Student: The target is the NO VEIN domain-containing protein from Corynebacterium sp.

Target sequence: MLADGARRDSWKNLEQRLPLHGVDISLDTAKTPITSFQGPKNKSSGQGKQSNPKKNKATERYAVDRAVEHYKRLGWKVTEHGKPIDLHCVKKNEELVVEVKGTTGGAGTVTVTKNQVESARRRRTDLFIVHSIHLYSDPSADTDDPNDKDYFGTSGVKKIHRNWIPQDRDLTPKTFEYRVDQGSLEDPDDLH

Starting minibinder: QDLDYEEIMADLLAPIRAAALKARANGFDEDTADQVRDLLNTYEGVRARNARKERRRRRRRRR

Predicted starting complex, target first:
Amino acid sequence: MLADGARRDSWKNLEQRLPLHGVDISLDTAKTPITSFQGPKNKSSGQGKQSNPKKNKATERYAVDRAVEHYKRLGWKVTEHGKPIDLHCVKKNEELVVEVKGTTGGAGTVTVTKNQVESARRRRTDLFIVHSIHLYSDPSADTDDPNDKDYFGTSGVKKIHRNWIPQDRDLTPKTFEYRVDQGSLEDPDDLH
Amino acid sequence: QDLDYEEIMADLLAPIRAAALKARANGFDEDTADQVRDLLNTYEGVRARNARKERRRRRRRRR
């Protein structure tokens, strides 16, 4: 009855819900395998960069929600931490960190920080990727401002790397920090 | 480009049907059940949010 009390992963529950929305699987076993068909026909040209903050937030939220549900179903107590959000999971005498990565693009690469790499080398860590997330504008938003849209994600595909230990051969450096206030006490124009 | 409510709901149903048929074909495995549940929860959530929005609009004066 409780909305999140549907922790029971019984297929029988899903069989009762599907017909309520006109989805009847009792009659049709045939046709094309599901994974071979395109979902929504939206094409995502130029997925390399997503600059819309609202879309980025929806993408992260969707991925985090998939991860929380996944680990809770495995019996973990899950806590969300940080920005970007990662998960801290506890079960009896075990601890697990989950680095969550959501993208509307494919699963070929993900961006990680130096701190995430170092942490995963020190602590038991899973890398939880949700890719191919499809975003929609939320039609329930009660605003007429086209620049103030909310979004929600759906249809993401999970790819989980358990006990992830980042290897240098799989990392490509992207940025450098340049240290500028290193105690120069001399006029730069007088460099000798 | 934004879709309206009915277009979004139609778009959300197609993956649900596809995932449910795959689950049946694969003997109702846990991973496919999880996928169906996620898609159903999304669909039902959007529908419920929209219904609440429409009730608020009908209770106010005509827009």

All structures and binding effects here are computed, not measured, and may be mistaken.

The first design is Lys53→Arg in the binder's second helix. The lysine hydrogen-bonds to the backbone of target Pro139 and rests against target Ser140. Does affinity improve?

Tutor: No, predicted affinity is poorer. Arginine keeps both interactions, so the contacts don't explain the drop. The starting design remains the parent, the one we build on.

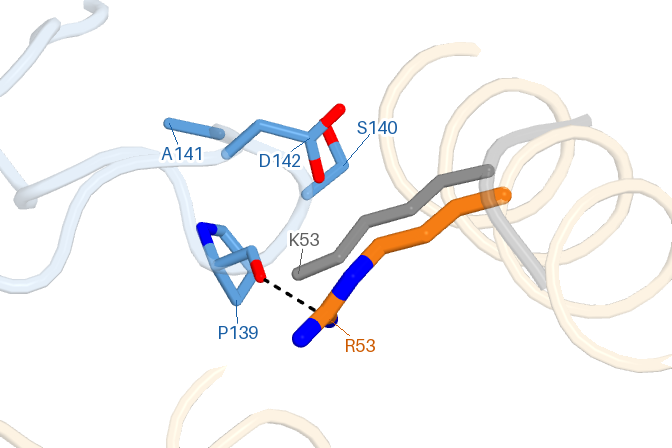
Lys53→Arg near target Pro139 and Ser140, with the old side chain gray, the new one orange and target residues blue. Here and below, any dashes link polar atoms that lie close in one sampled model; only those that persist from model to model count as bonds in the text.

Student: Arg24, in the first helix, lies against target Ile25 and Ser26 and hydrogen-bonds to their backbone. Does Arg24→Lys make a worse binder?

Tutor: No, it is predicted to bind about the same. Lysine keeps only the bond to Ile25, suggesting the other contacts add little. Arg24 stays.

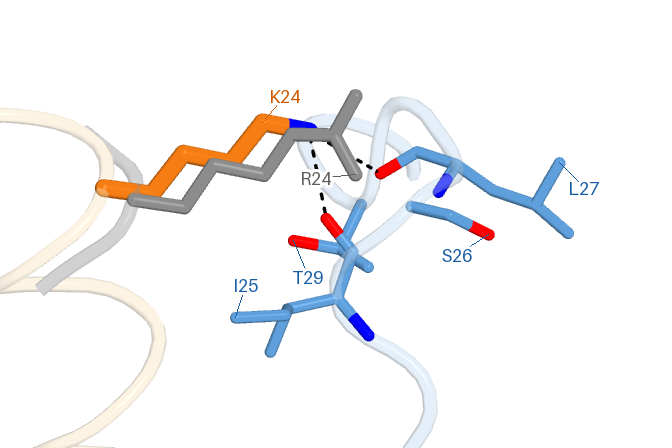
Arg24→Lys near target Ile25 and Ser26.

Student: Asn50, in the second helix, only grazes target Pro139 and Ser140. Is Asn50→Tyr affinity-enhancing, affinity-reducing or neutral?

Tutor: Affinity-enhancing, by prediction. Tyrosine packs against Pro139, and binder Lys53 gains contact with target Ala141. Aromatic rings sit well against proline, which probably explains the gain. This becomes the parent.

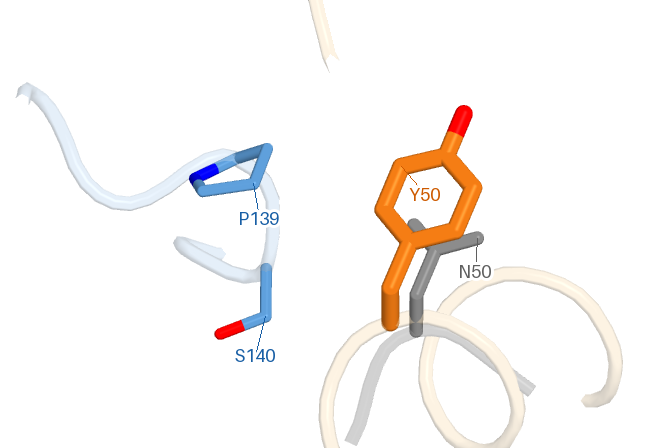
Asn50→Tyr near target Pro139 and Ser140.

Student: Leu40, in the second helix, nestles against target Arg17 and Leu18. Does Leu40→Ile loosen the hold?

Tutor: No, the modelled hold is essentially unaffected. Isoleucine meets the same helical residues, probably supplying similar nonpolar bulk. We keep leucine.

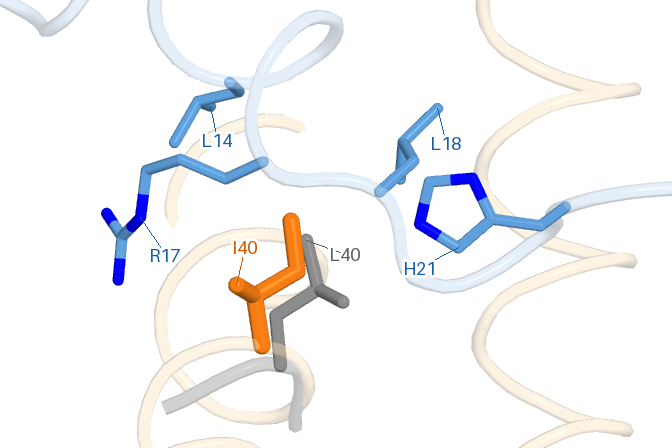
Leu40→Ile near target Arg17 and Leu18.

Student: Pro15, in the first helix, just brushes target Ser155 in this parent. True or false: with Pro15→Arg, the design binds less well.

Tutor: False; it is predicted to bind better. Arginine hydrogen-bonds to target His134 and Tyr136 and lies against the histidine, though binder Leu12 loses some packing. Reaching this strand probably helps, and removing proline may also steady the helix. The new parent carries Arg15 and Tyr50.

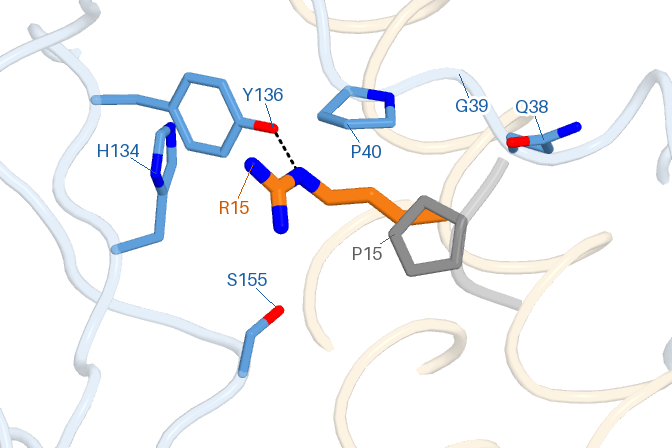
Pro15→Arg near target His134, Tyr136 and Ser155.

Student: Phe28, in the loop between the binder's helices, leans on target Trp11. Does Phe28→Leu raise affinity?

Tutor: No, computed affinity is about equal. Leucine still covers Trp11, and the loop's backbone now hydrogen-bonds to it, so an aromatic ring seems optional. Phe28 remains.

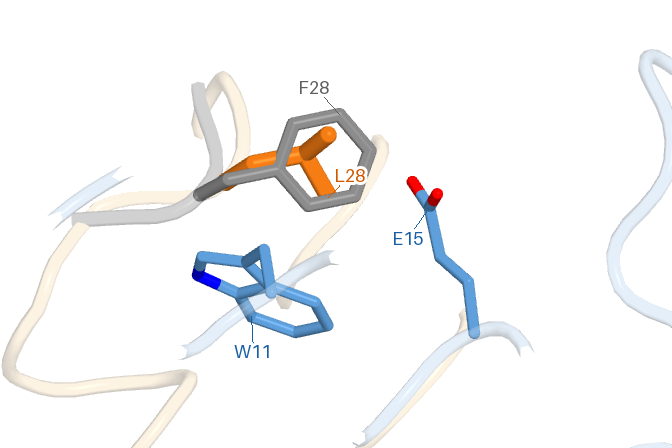
Phe28→Leu near target Trp11.

Student: Arg24 now just hydrogen-bonds to the backbone of target Ile25. Does Arg24→Lys weaken binding in this parent?

Tutor: No, predicted binding is again similar. Lysine bonds to the backbone of target Leu27 instead, so this loop apparently accepts either flexible donor. The parent stands.

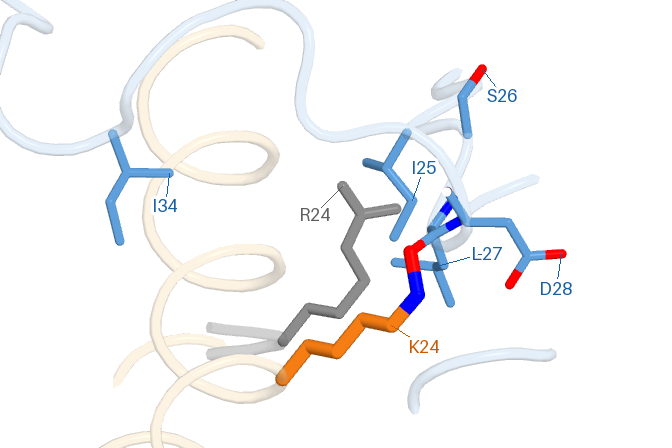
Arg24→Lys near target Ile25 and Leu27.

Student: Ile8, in the first helix, sits against target Tyr136 and Pro139. How would you classify Ile8→Val?

Tutor: As neutral, in the prediction. Valine still reaches both rings, so the extra carbon seems dispensable. The mutation isn't carried forward.

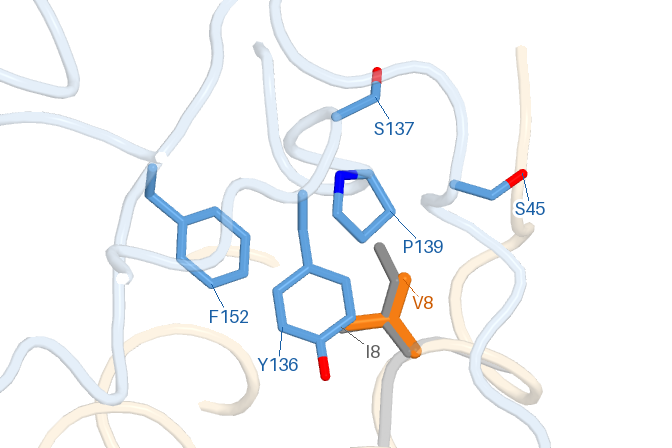
Ile8→Val near target Tyr136 and Pro139.

Student: Arg49, in the second helix, forms a salt bridge with target Asp138 and a hydrogen bond with target Ser140. Does Arg49→Ile reduce the hold?

Tutor: Yes, the predicted hold is reduced. Isoleucine finds no lasting partner, and binder Val46, Tyr50 and Lys53 lose contacts with target Pro139. A nonpolar side chain cannot pair with the aspartate, which likely loosens this loop's attachment. Arg49 stays.

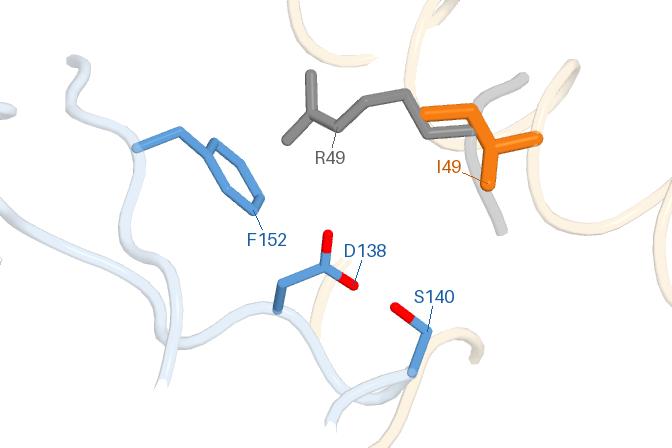
Arg49→Ile near target Asp138 and Ser140.

Student: Leu40 still rests on target Arg17 and Leu18. True or false: Leu40→Ile binds less well than the current parent.

Tutor: False; it is expected to bind just as well. Both contacts persist, again suggesting that either branching pattern fits. Leucine is retained.

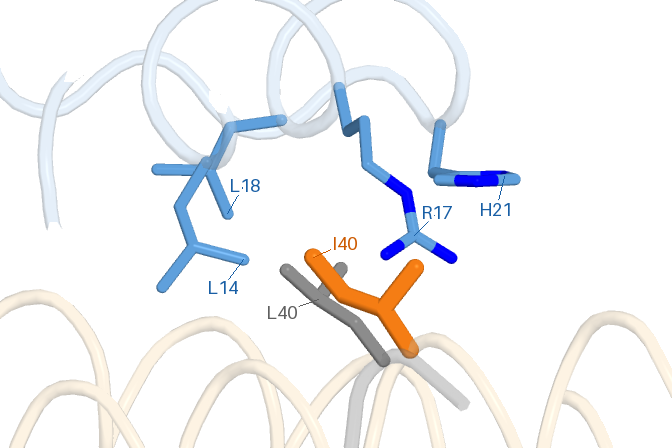
Leu40→Ile near target Leu14, Arg17 and Leu18.

Student: Ala33, in the second helix, makes only glancing contact with target Trp11 and Leu14. Does Ala33→Glu give better affinity?

Tutor: No, predicted affinity is about level, so alanine stays. Glutamate packs against both and forms a salt bridge with target Arg7. The cost of stripping water from the charges may cancel that benefit.

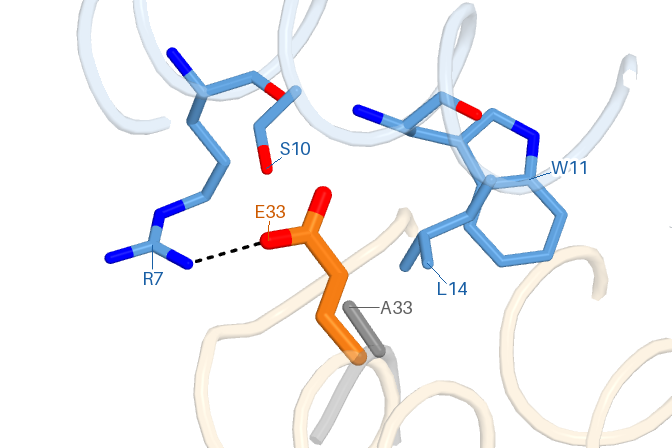
Ala33→Glu near target Arg7, Trp11 and Leu14.

Student: Tyr43, in the second helix, lies against target His21. Is the binder worse after Tyr43→Phe?

Tutor: No, it binds about the same in the model. Phenylalanine preserves the packing, so the hydroxyl seems to add little. The parent is unchanged.

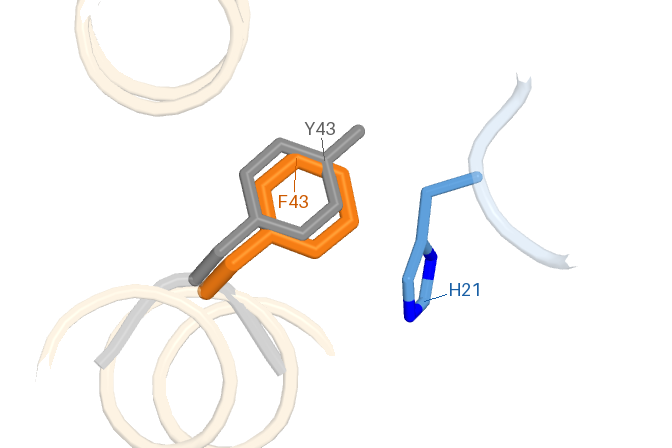
Tyr43→Phe near target His21.

Student: Leu13, in the first helix, hardly reaches target His21 and Val23. Is Leu13→Gln enhancing, reducing or neutral?

Tutor: It is predicted to be neutral. Glutamine hydrogen-bonds to the backbone of His21, but that may merely replace a bond to water. Leu13 stays.

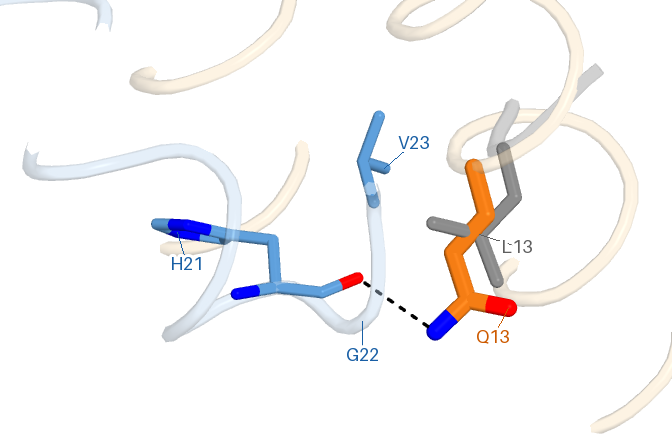
Leu13→Gln near target His21 and Val23.

Student: The binder's own Arg17, in the first helix, packs against target Val23. Does Arg17→Tyr weaken its grip?

Tutor: No, the computed grip is much the same. Tyrosine touches Val23 and also target Ile25, suggesting that a ring can substitute for arginine's hydrocarbon stem. We keep arginine.

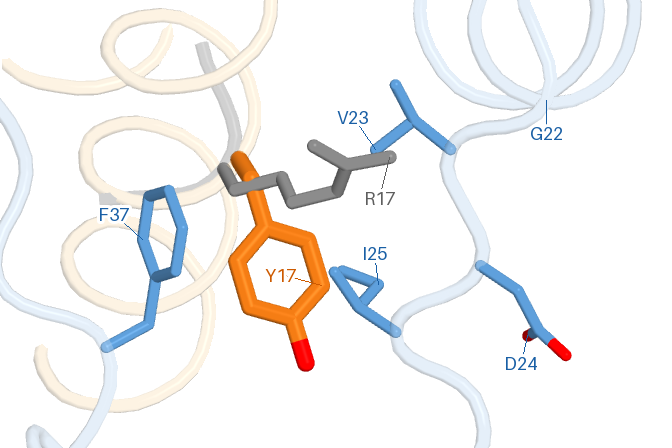
Binder Arg17→Tyr near target Val23 and Ile25.

Student: Back to Arg49, which pairs with target Asp138 and hydrogen-bonds to target Ser140. True or false: Arg49→Asn binds less well than the parent.

Tutor: True, predicted binding is weaker. Asparagine only skims Ser140, and the salt bridge is gone. Since isoleucine also falls short, the position probably needs reach and positive charge, not simply polarity. Arg49 is kept.

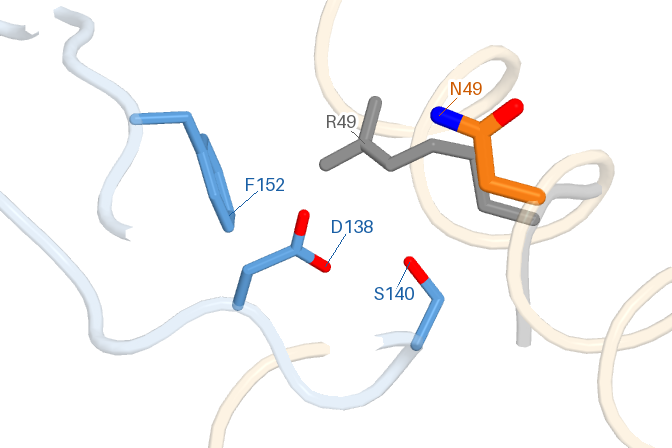
Arg49→Asn near target Asp138 and Ser140.

Student: Ala23, in the first helix, sits against target Trp11. Does Ala23→Ser improve affinity?

Tutor: No, modelled affinity is about equal. Serine keeps the contact, probably because it is similarly small, but adds no hydrogen bond to the target. Alanine remains.

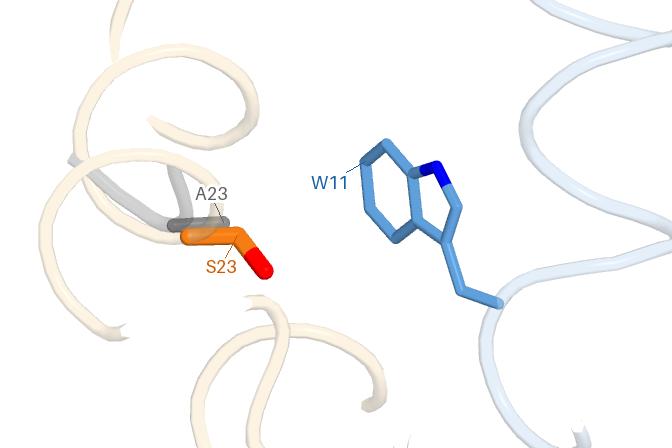
Ala23→Ser near target Trp11.

Student: Ala14, also in the first helix, scarcely contacts target Phe37. Does Ala14→Leu make a worse binder?

Tutor: No, predicted binding is about the same. Leucine makes no consistent target contact, so its added bulk seems to go unused. We leave it out.

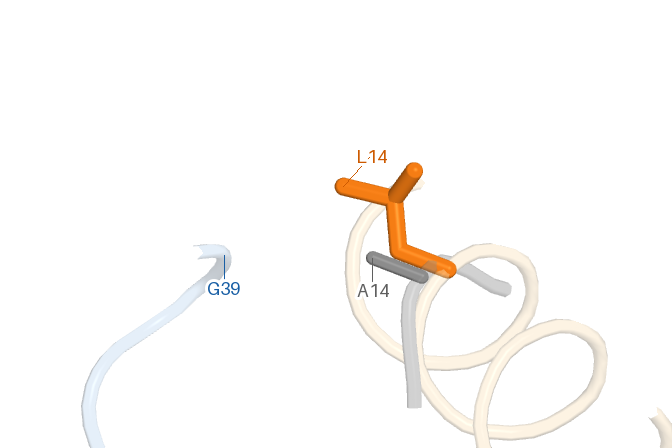
Ala14→Leu near target Gly39.

Student: Which design comes out best overall?

Tutor: The one carrying Asn50→Tyr and Pro15→Arg. It is predicted to bind far better than the start, with a confidently modelled interface.

Final sequence: QDLDYEEIMADLLARIRAAALKARANGFDEDTADQVRDLLNTYEGVRARYARKERRRRRRRRR

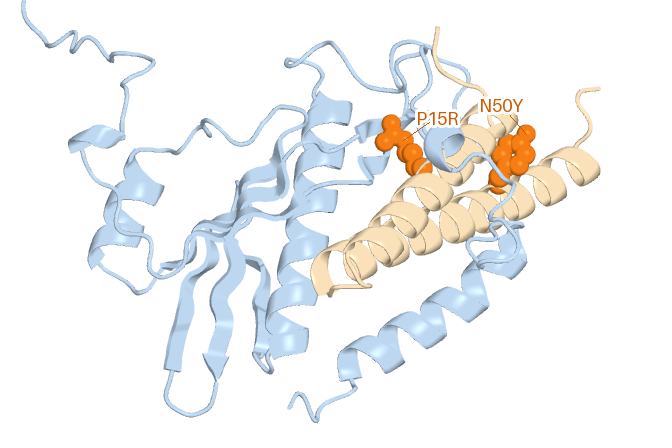
The final complex, with the target pale blue, the binder pale orange and the side chains that differ from the start as orange spheres.

Student: What does this target want from a binder?

Tutor: The predictions favor engaging the target's strand and loop from His134 to Ser140. On the binder, that means a long hydrogen-bond donor, arginine, at 15, a tyrosine ring at 50 against target Pro139, and arginine at 49 opposite target Asp138. They also prefer lysine to arginine at 53.

Nonpolar packing looks more forgiving. Binder position 8 takes isoleucine or valine, 28 phenylalanine or leucine, 40 leucine or isoleucine, and 43 tyrosine or phenylalanine. Binder Asp38 and Glu44 pair with target Arg66 and Arg17 respectively, though their importance is untested.

The predictions argue against short, uncharged side chains at binder position 49 and against keeping proline at 15. Nor do they reward every added contact: the new ones at 13, 17 and 33 bring no clear gain.